Designing a minibinder for a hemerythrin-like protein

How does a small protein grip a surface crowded with histidines, lysines and arginines? Such side chains are comfortable in water, and a binder that covers them has to make up for the water it displaces. That is the problem posed by this site on a hemerythrin-like domain-containing protein from Flammeovirga, where helices and loops also present glutamates and scattered hydrophobic residues.

Target sequence: MKRNENLIPLSHEHHHGLVFCHRLKKLNHTDQLTAVRYINDYYENHLRNHFTEEENTLAYLINDEKIKRRFLNDHNIISNIITNINITPSDVIEQGLALSQIINNHIRFEERILFPWLEENLSDKELFGIGNDLNVEVTEIEGHAFEPEFWEN

Starting 80-residue minibinder: MTVKEVYKKFEEELDKTNSDKEYYDLLYSFAKDLLEAVREEGELTPQEKVDIAEEIDMYFYGALLEEGRKLYEELLKEAE

Every structure and outcome here is a computed prediction; nothing has been measured. Each step makes substitutions in the incumbent, the best binder so far, and is judged against it.

1. Lys16→Gln, Tyr23→Gln and Leu64→Thr are together predicted to weaken binding greatly. In the starting binder, Tyr23 rests against the target's His22, while Lys16 and Leu64 only graze the surface. The variant cannot be placed reliably on the target. Losing the aromatic ring may matter, but its effect cannot be separated from the other changes. The starting design remains the incumbent.

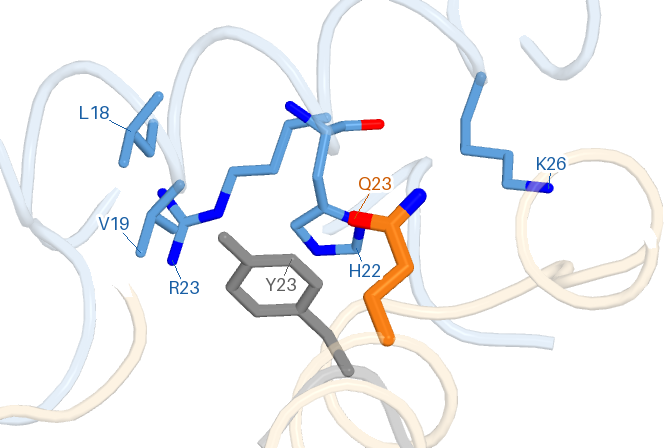
Tyr23→Gln near target Val19 and His22, with the variant overlaid on the earlier pose, the old side chain gray, the new one orange and target residues blue. These views use one predicted model apiece and draw its polar contacts as dashes; a bond that most other predictions lack is treated as absent in the text.

2. With Leu14→Gln, Asp15→Pro and Tyr23→Phe, the design underperforms badly in silico and is dropped. The binder's Asp15, in helix 1, normally forms a salt bridge with target Lys25 and a backbone hydrogen bond to target Lys26. Proline removes the charge and can distort a helix, a plausible cause, though no dependable complex emerges to check this against.

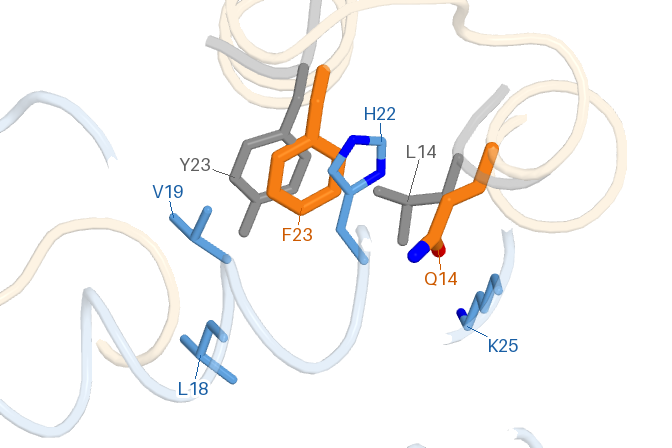
Tyr23→Phe and Leu14→Gln with target Leu18, Val19, His22 and Lys25.

3. For Asn18→Ile, Leu64→Val and Leu76→Val, the predicted effect is strongly negative, so the incumbent stays. The binder's Asn18 shares a backbone-to-backbone hydrogen bond with target Asn153, whereas both leucines make only glancing contact. Isoleucine, branched close to the backbone, might disfavor the loop shape behind that bond, but the variant's binding geometry is unresolved.

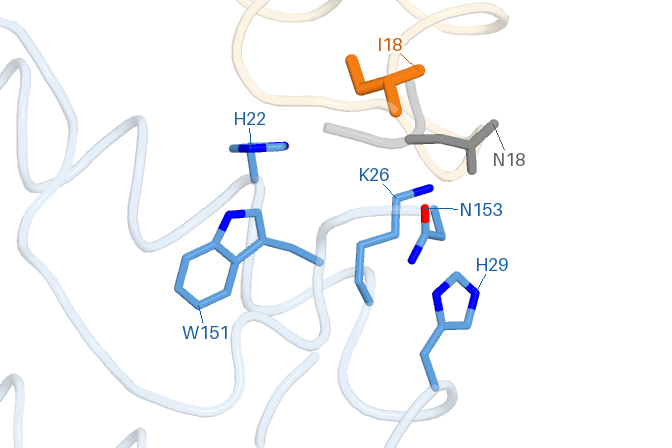
Asn18→Ile, overlaid on the earlier pose, near target Lys26, Trp151 and Asn153.

4. Glu54→Tyr and Glu55→Asp, both in helix 3, are expected to enhance affinity. The binder's Glu54 hardly reaches target Met1, but the new tyrosine lies against target Pro116. The shorter Asp55 keeps the salt bridges to target Arg108 and Arg112. Added ring packing with preserved charge pairing may outweigh the loop contacts lost at target His12 and His15. Both substitutions carry forward.

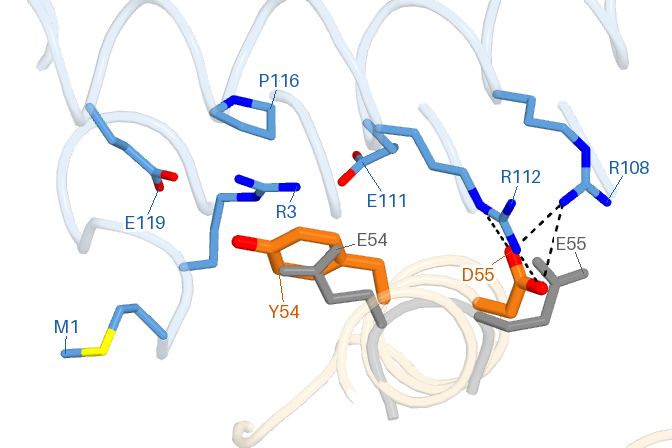
Glu54→Tyr and Glu55→Asp with target Met1, Arg108, Arg112 and Pro116.

5. Tyr54→Phe and Tyr59→Ala are predicted to weaken binding sharply and are discarded. The ring at binder position 54 moves from target Pro116 to Glu111, and alanine gives up Tyr59's contact with target Leu18. The whole binder shifts, and its Tyr24 loses hydrogen bonds to target His15 and Ile141. One or both of the replaced tyrosines may help to seat helix 3.

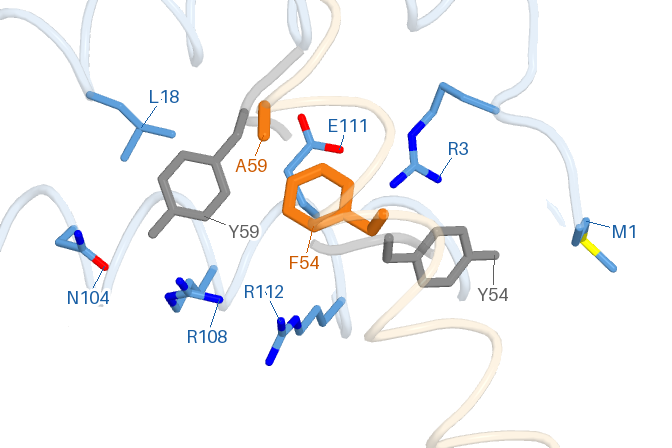
Tyr54→Phe and Tyr59→Ala with target Leu18, Arg108 and Glu111.

6. The variant carrying Thr17→Val and Asp55→Asn underperforms in silico, leaving the incumbent in place. Valine keeps the binder loop's backbone bond to target Lys26 but, lacking a hydroxyl, only leans on target His22 where threonine forms a hydrogen bond. Neutral asparagine forfeits the salt bridges to target Arg108 and Arg112. Either polar loss could explain the result.

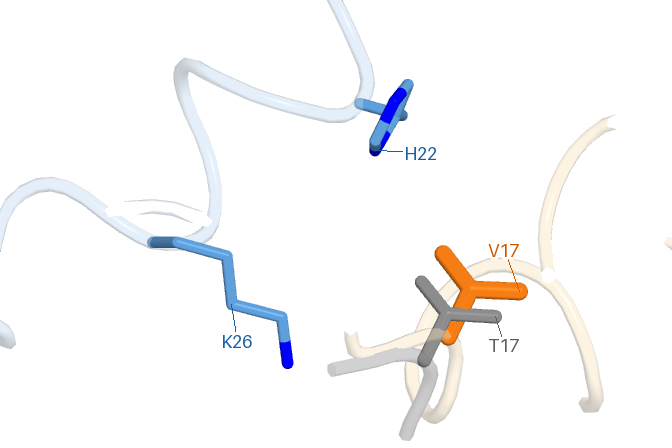
Thr17→Val beside target His22 and Lys26.

7. Lys16→Tyr, Asp20→Ser and Asp55→Glu are expected to reduce affinity severely, and none is kept. The binder's Asp20, in helix 2, pairs with target Arg23 and hydrogen-bonds to target Trp151. The variant has no trustworthy bound arrangement. Since glutamate at binder position 55 already forms salt bridges in the starting design, the lost charge at position 20 is a likelier suspect, though unproven.

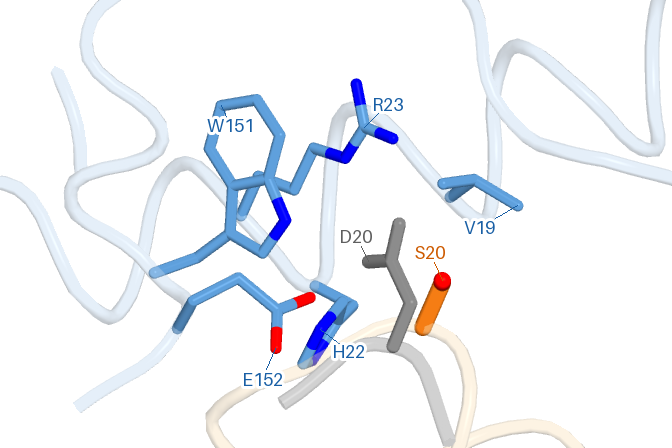
Asp20→Ser, overlaid on the earlier pose, near target Arg23, Trp151 and Glu152.

8. Combining Leu27→Ala, Val50→Leu and Met58→Ile has a positive predicted effect, giving a new incumbent. In helix 3, isoleucine retains methionine's packing with target Leu18 and Glu111, loses that with Ile107 and Arg108, and adds a backbone hydrogen bond to target His15. The binder's Leu50 just brushes target Met1, and position 27 has no lasting contact either way. Among other rearrangements, binder Tyr54 and Tyr61 gain hydrogen bonds to target Met1 and Thr139, so the benefit may come from a subtly different fit.

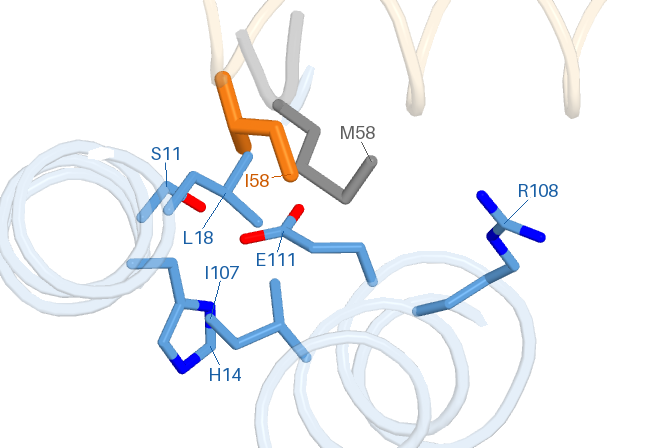
Met58→Ile among target Leu18, Ile107, Arg108 and Glu111.

9. With Phe60→Leu, Ala63→Ser and Leu71→Ile, the design outperforms the incumbent in silico and replaces it. Binder position 60 loses a faint touch on target His15, the loop serine gains one on target Ile141, and position 71 stays out of steady contact. The binder's Tyr54 also leaves target Pro116. These contacts do not explain the gain.

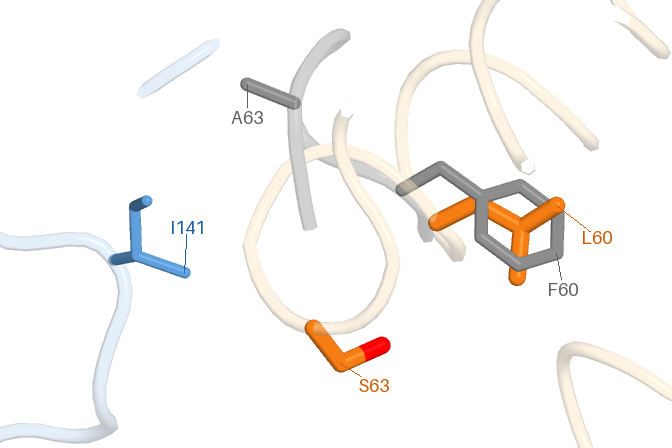
Phe60→Leu and Ala63→Ser with target Ile141.

10. Tyr54→Glu and Ile58→Met restore two starting residues and are predicted to weaken binding. Tyrosine bonds to the backbone of target Met1 and lies along target Arg3, while glutamate offers only a bond to the Arg3 backbone. Methionine preserves most of isoleucine's contacts but misses target Ser11, and binder Leu76 parts from target Lys2. Looser packing near the target's N-terminus may be responsible. The incumbent stands.

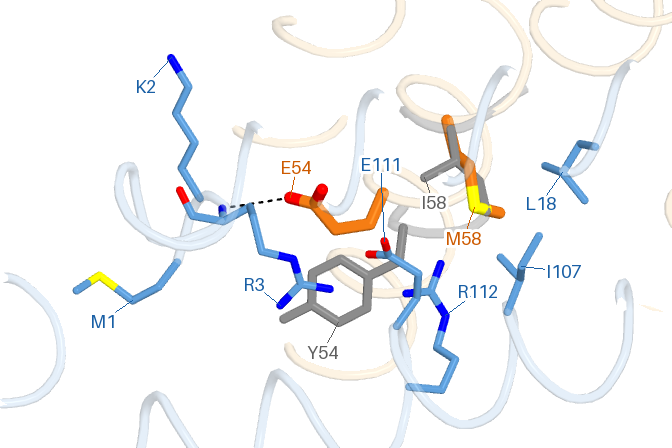
Ile58→Met and Tyr54→Glu with target Met1, Arg3, Leu18 and Glu111.

11. For Tyr7→Phe, Tyr54→Arg and Ile58→Leu, the predicted effect is negative, and the set is rejected. Removing the hydroxyl from binder Tyr7 costs a hydrogen bond to target Arg112. The new arginine pairs with target Glu119 but brings its positive charge close to target Arg3. Leucine trades target Ser11 for His14 and Ile107. The new contacts apparently fail to offset the lost hydrogen bonding and possible repulsion.

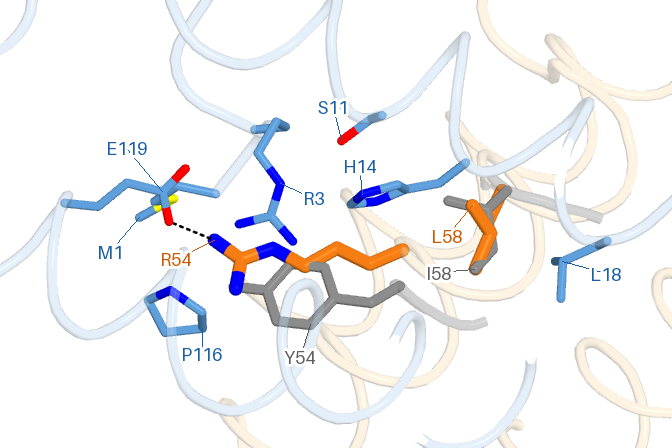
Ile58→Leu and Tyr54→Arg with target Arg3, His14, Leu18 and Glu119.

12. Leu14→Phe and Leu65→Pro are expected to reduce affinity, so neither is adopted. The binder's Leu14 skims target Lys25 and Lys26, and its Leu65 skims target Ile141. Neither replacement holds a contact, and binder Tyr23 loses its packing with target Val19. These modest losses leave room for an indirect cause, such as proline restricting the loop.

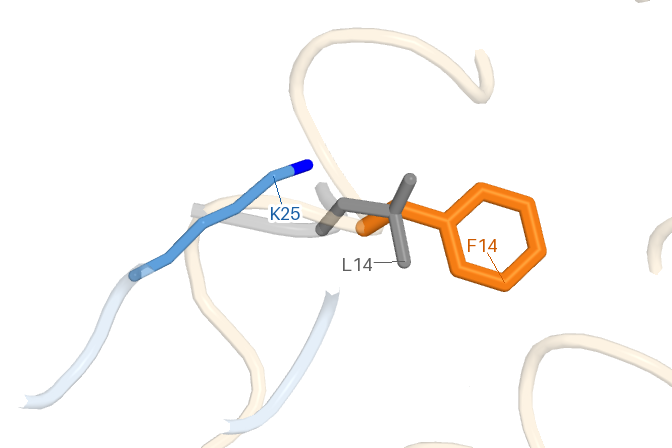
Leu14→Phe near target Lys25.

13. A design with Asp15→His, Lys16→Met and Thr17→Asn underperforms by a wide margin in silico and is set aside. The backbone bonds to target Lys26 survive, but the salt bridge to target Lys25 disappears. Binder Tyr7, Asn18 and Asp20 also lose hydrogen bonds to target Arg112, Asn153 and His22, respectively. This suggests that the end of helix 1 and its adjoining loop help to align a wider stretch of interface.

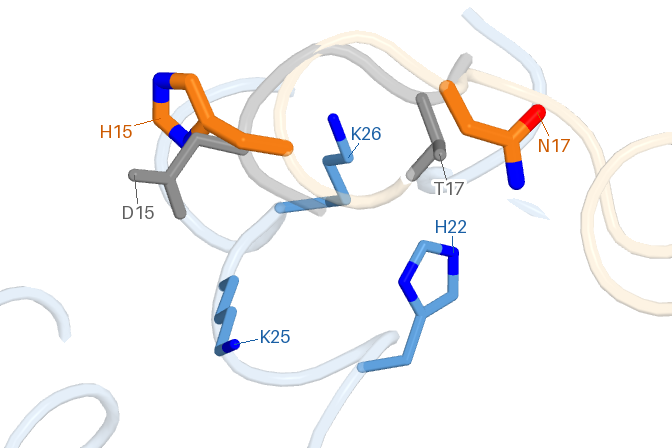
Asp15→His and Thr17→Asn with target His22, Lys25 and Lys26.

14. Asp20→Arg, Asp51→Asn and Tyr54→Gly have a large negative predicted effect, and the incumbent is unchanged. The binder shifts, with its new arginine lying against target His12 and Val138 instead of Arg23 and Trp151. Asparagine loses the contact with target Arg112, and glycine those with target Met1 and Arg3. Reversing the charge opposite target Arg23 could drive the move, although deleting the tyrosine ring may contribute.

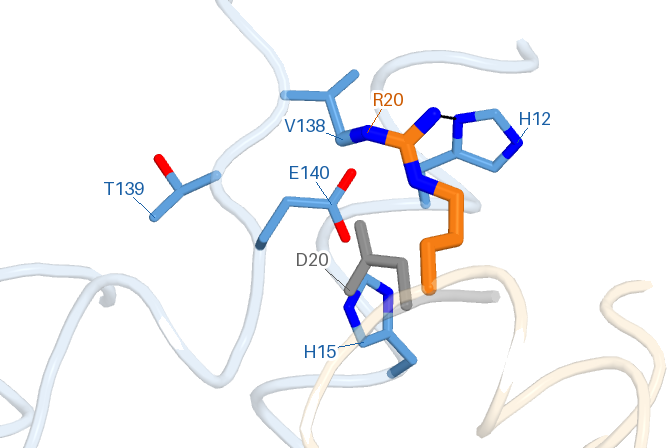
Asp20→Arg near target His12 and Val138, with the old binder overlaid on the new pose.

15. Ile56→Val, made alone, is predicted to strengthen binding and is kept. Neither side chain at this helix 3 position touches the target consistently, so the contacts offer no explanation. Trimming one carbon may let the binder's own helices settle differently, but that is conjecture.

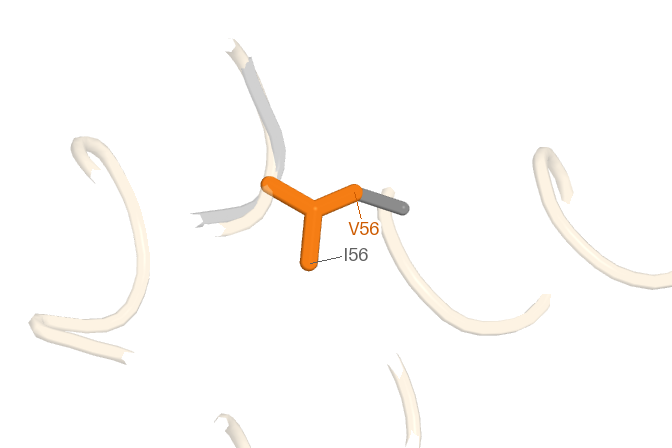
Ile56→Val, with no target residue close enough to be drawn.

16. Glu11→Asp and Tyr72→Glu are expected to reduce affinity and are not retained. In helix 1, the shorter aspartate loses weak contact with target Lys25 and Arg108. In helix 4, glutamate fails to reproduce tyrosine's hydrogen bond to the backbone of target Arg3. Binder Tyr54 returns to target Pro116, but that seems too little to compensate for the shortened reach.

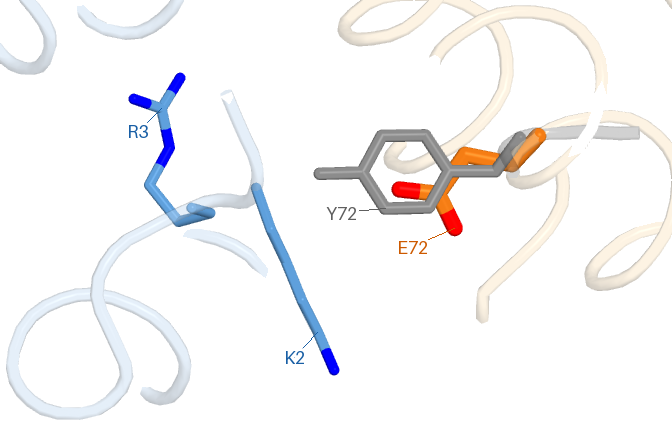
Tyr72→Glu beside target Lys2 and Arg3.

The best design overall is the incumbent from step 15, which far outperforms the start in silico and has a confidently modelled interface. It carries Leu27→Ala, Val50→Leu, Glu54→Tyr, Glu55→Asp, Ile56→Val, Met58→Ile, Phe60→Leu, Ala63→Ser and Leu71→Ile.

Final sequence: MTVKEVYKKFEEELDKTNSDKEYYDLAYSFAKDLLEAVREEGELTPQEKLDIAYDVDIYLYGSLLEEGRKIYEELLKEAE

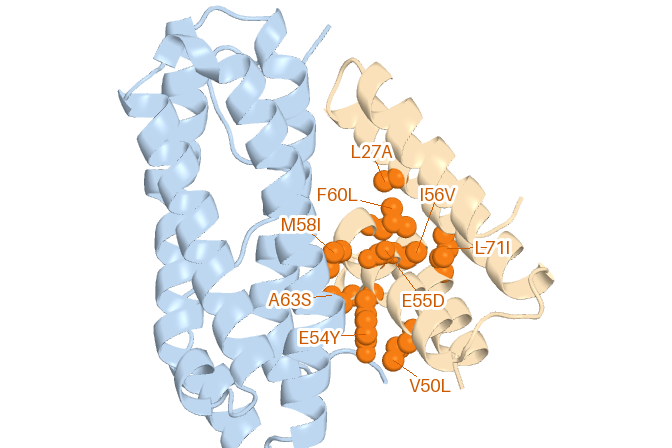
The whole final complex, with the target pale blue, the binder pale orange and side chains that differ from the start as orange spheres.

What does this target want from a binder? Most substitutions come in groups, so preferences at single positions are inferences. The predictions favor acidic side chains opposite the target's basic ones: binder Asp15 facing Lys25, Asp20 facing Arg23, and Asp55 facing Arg108 and Arg112. They also favor preserving the binder's loop at Thr17 and Asn18, whose backbone bonds to target Lys26 and Asn153.

Around these polar anchors, the favored design sets Ile58 and Tyr59 against target Leu18, and Tyr23 and Tyr24 over target His15, Val19 and His22. Tyrosine also suits binder positions 7, 54 and 72, where it reaches target Arg112 or the target's N-terminal backbone to form hydrogen bonds. Away from the interface, valine is preferred to isoleucine at binder position 56.

The predictions argue against neutralizing or reversing the anchoring aspartates, placing positive charge beside target Arg3, introducing proline at binder positions 15 or 65, and stripping the interface tyrosines of their rings or hydroxyls.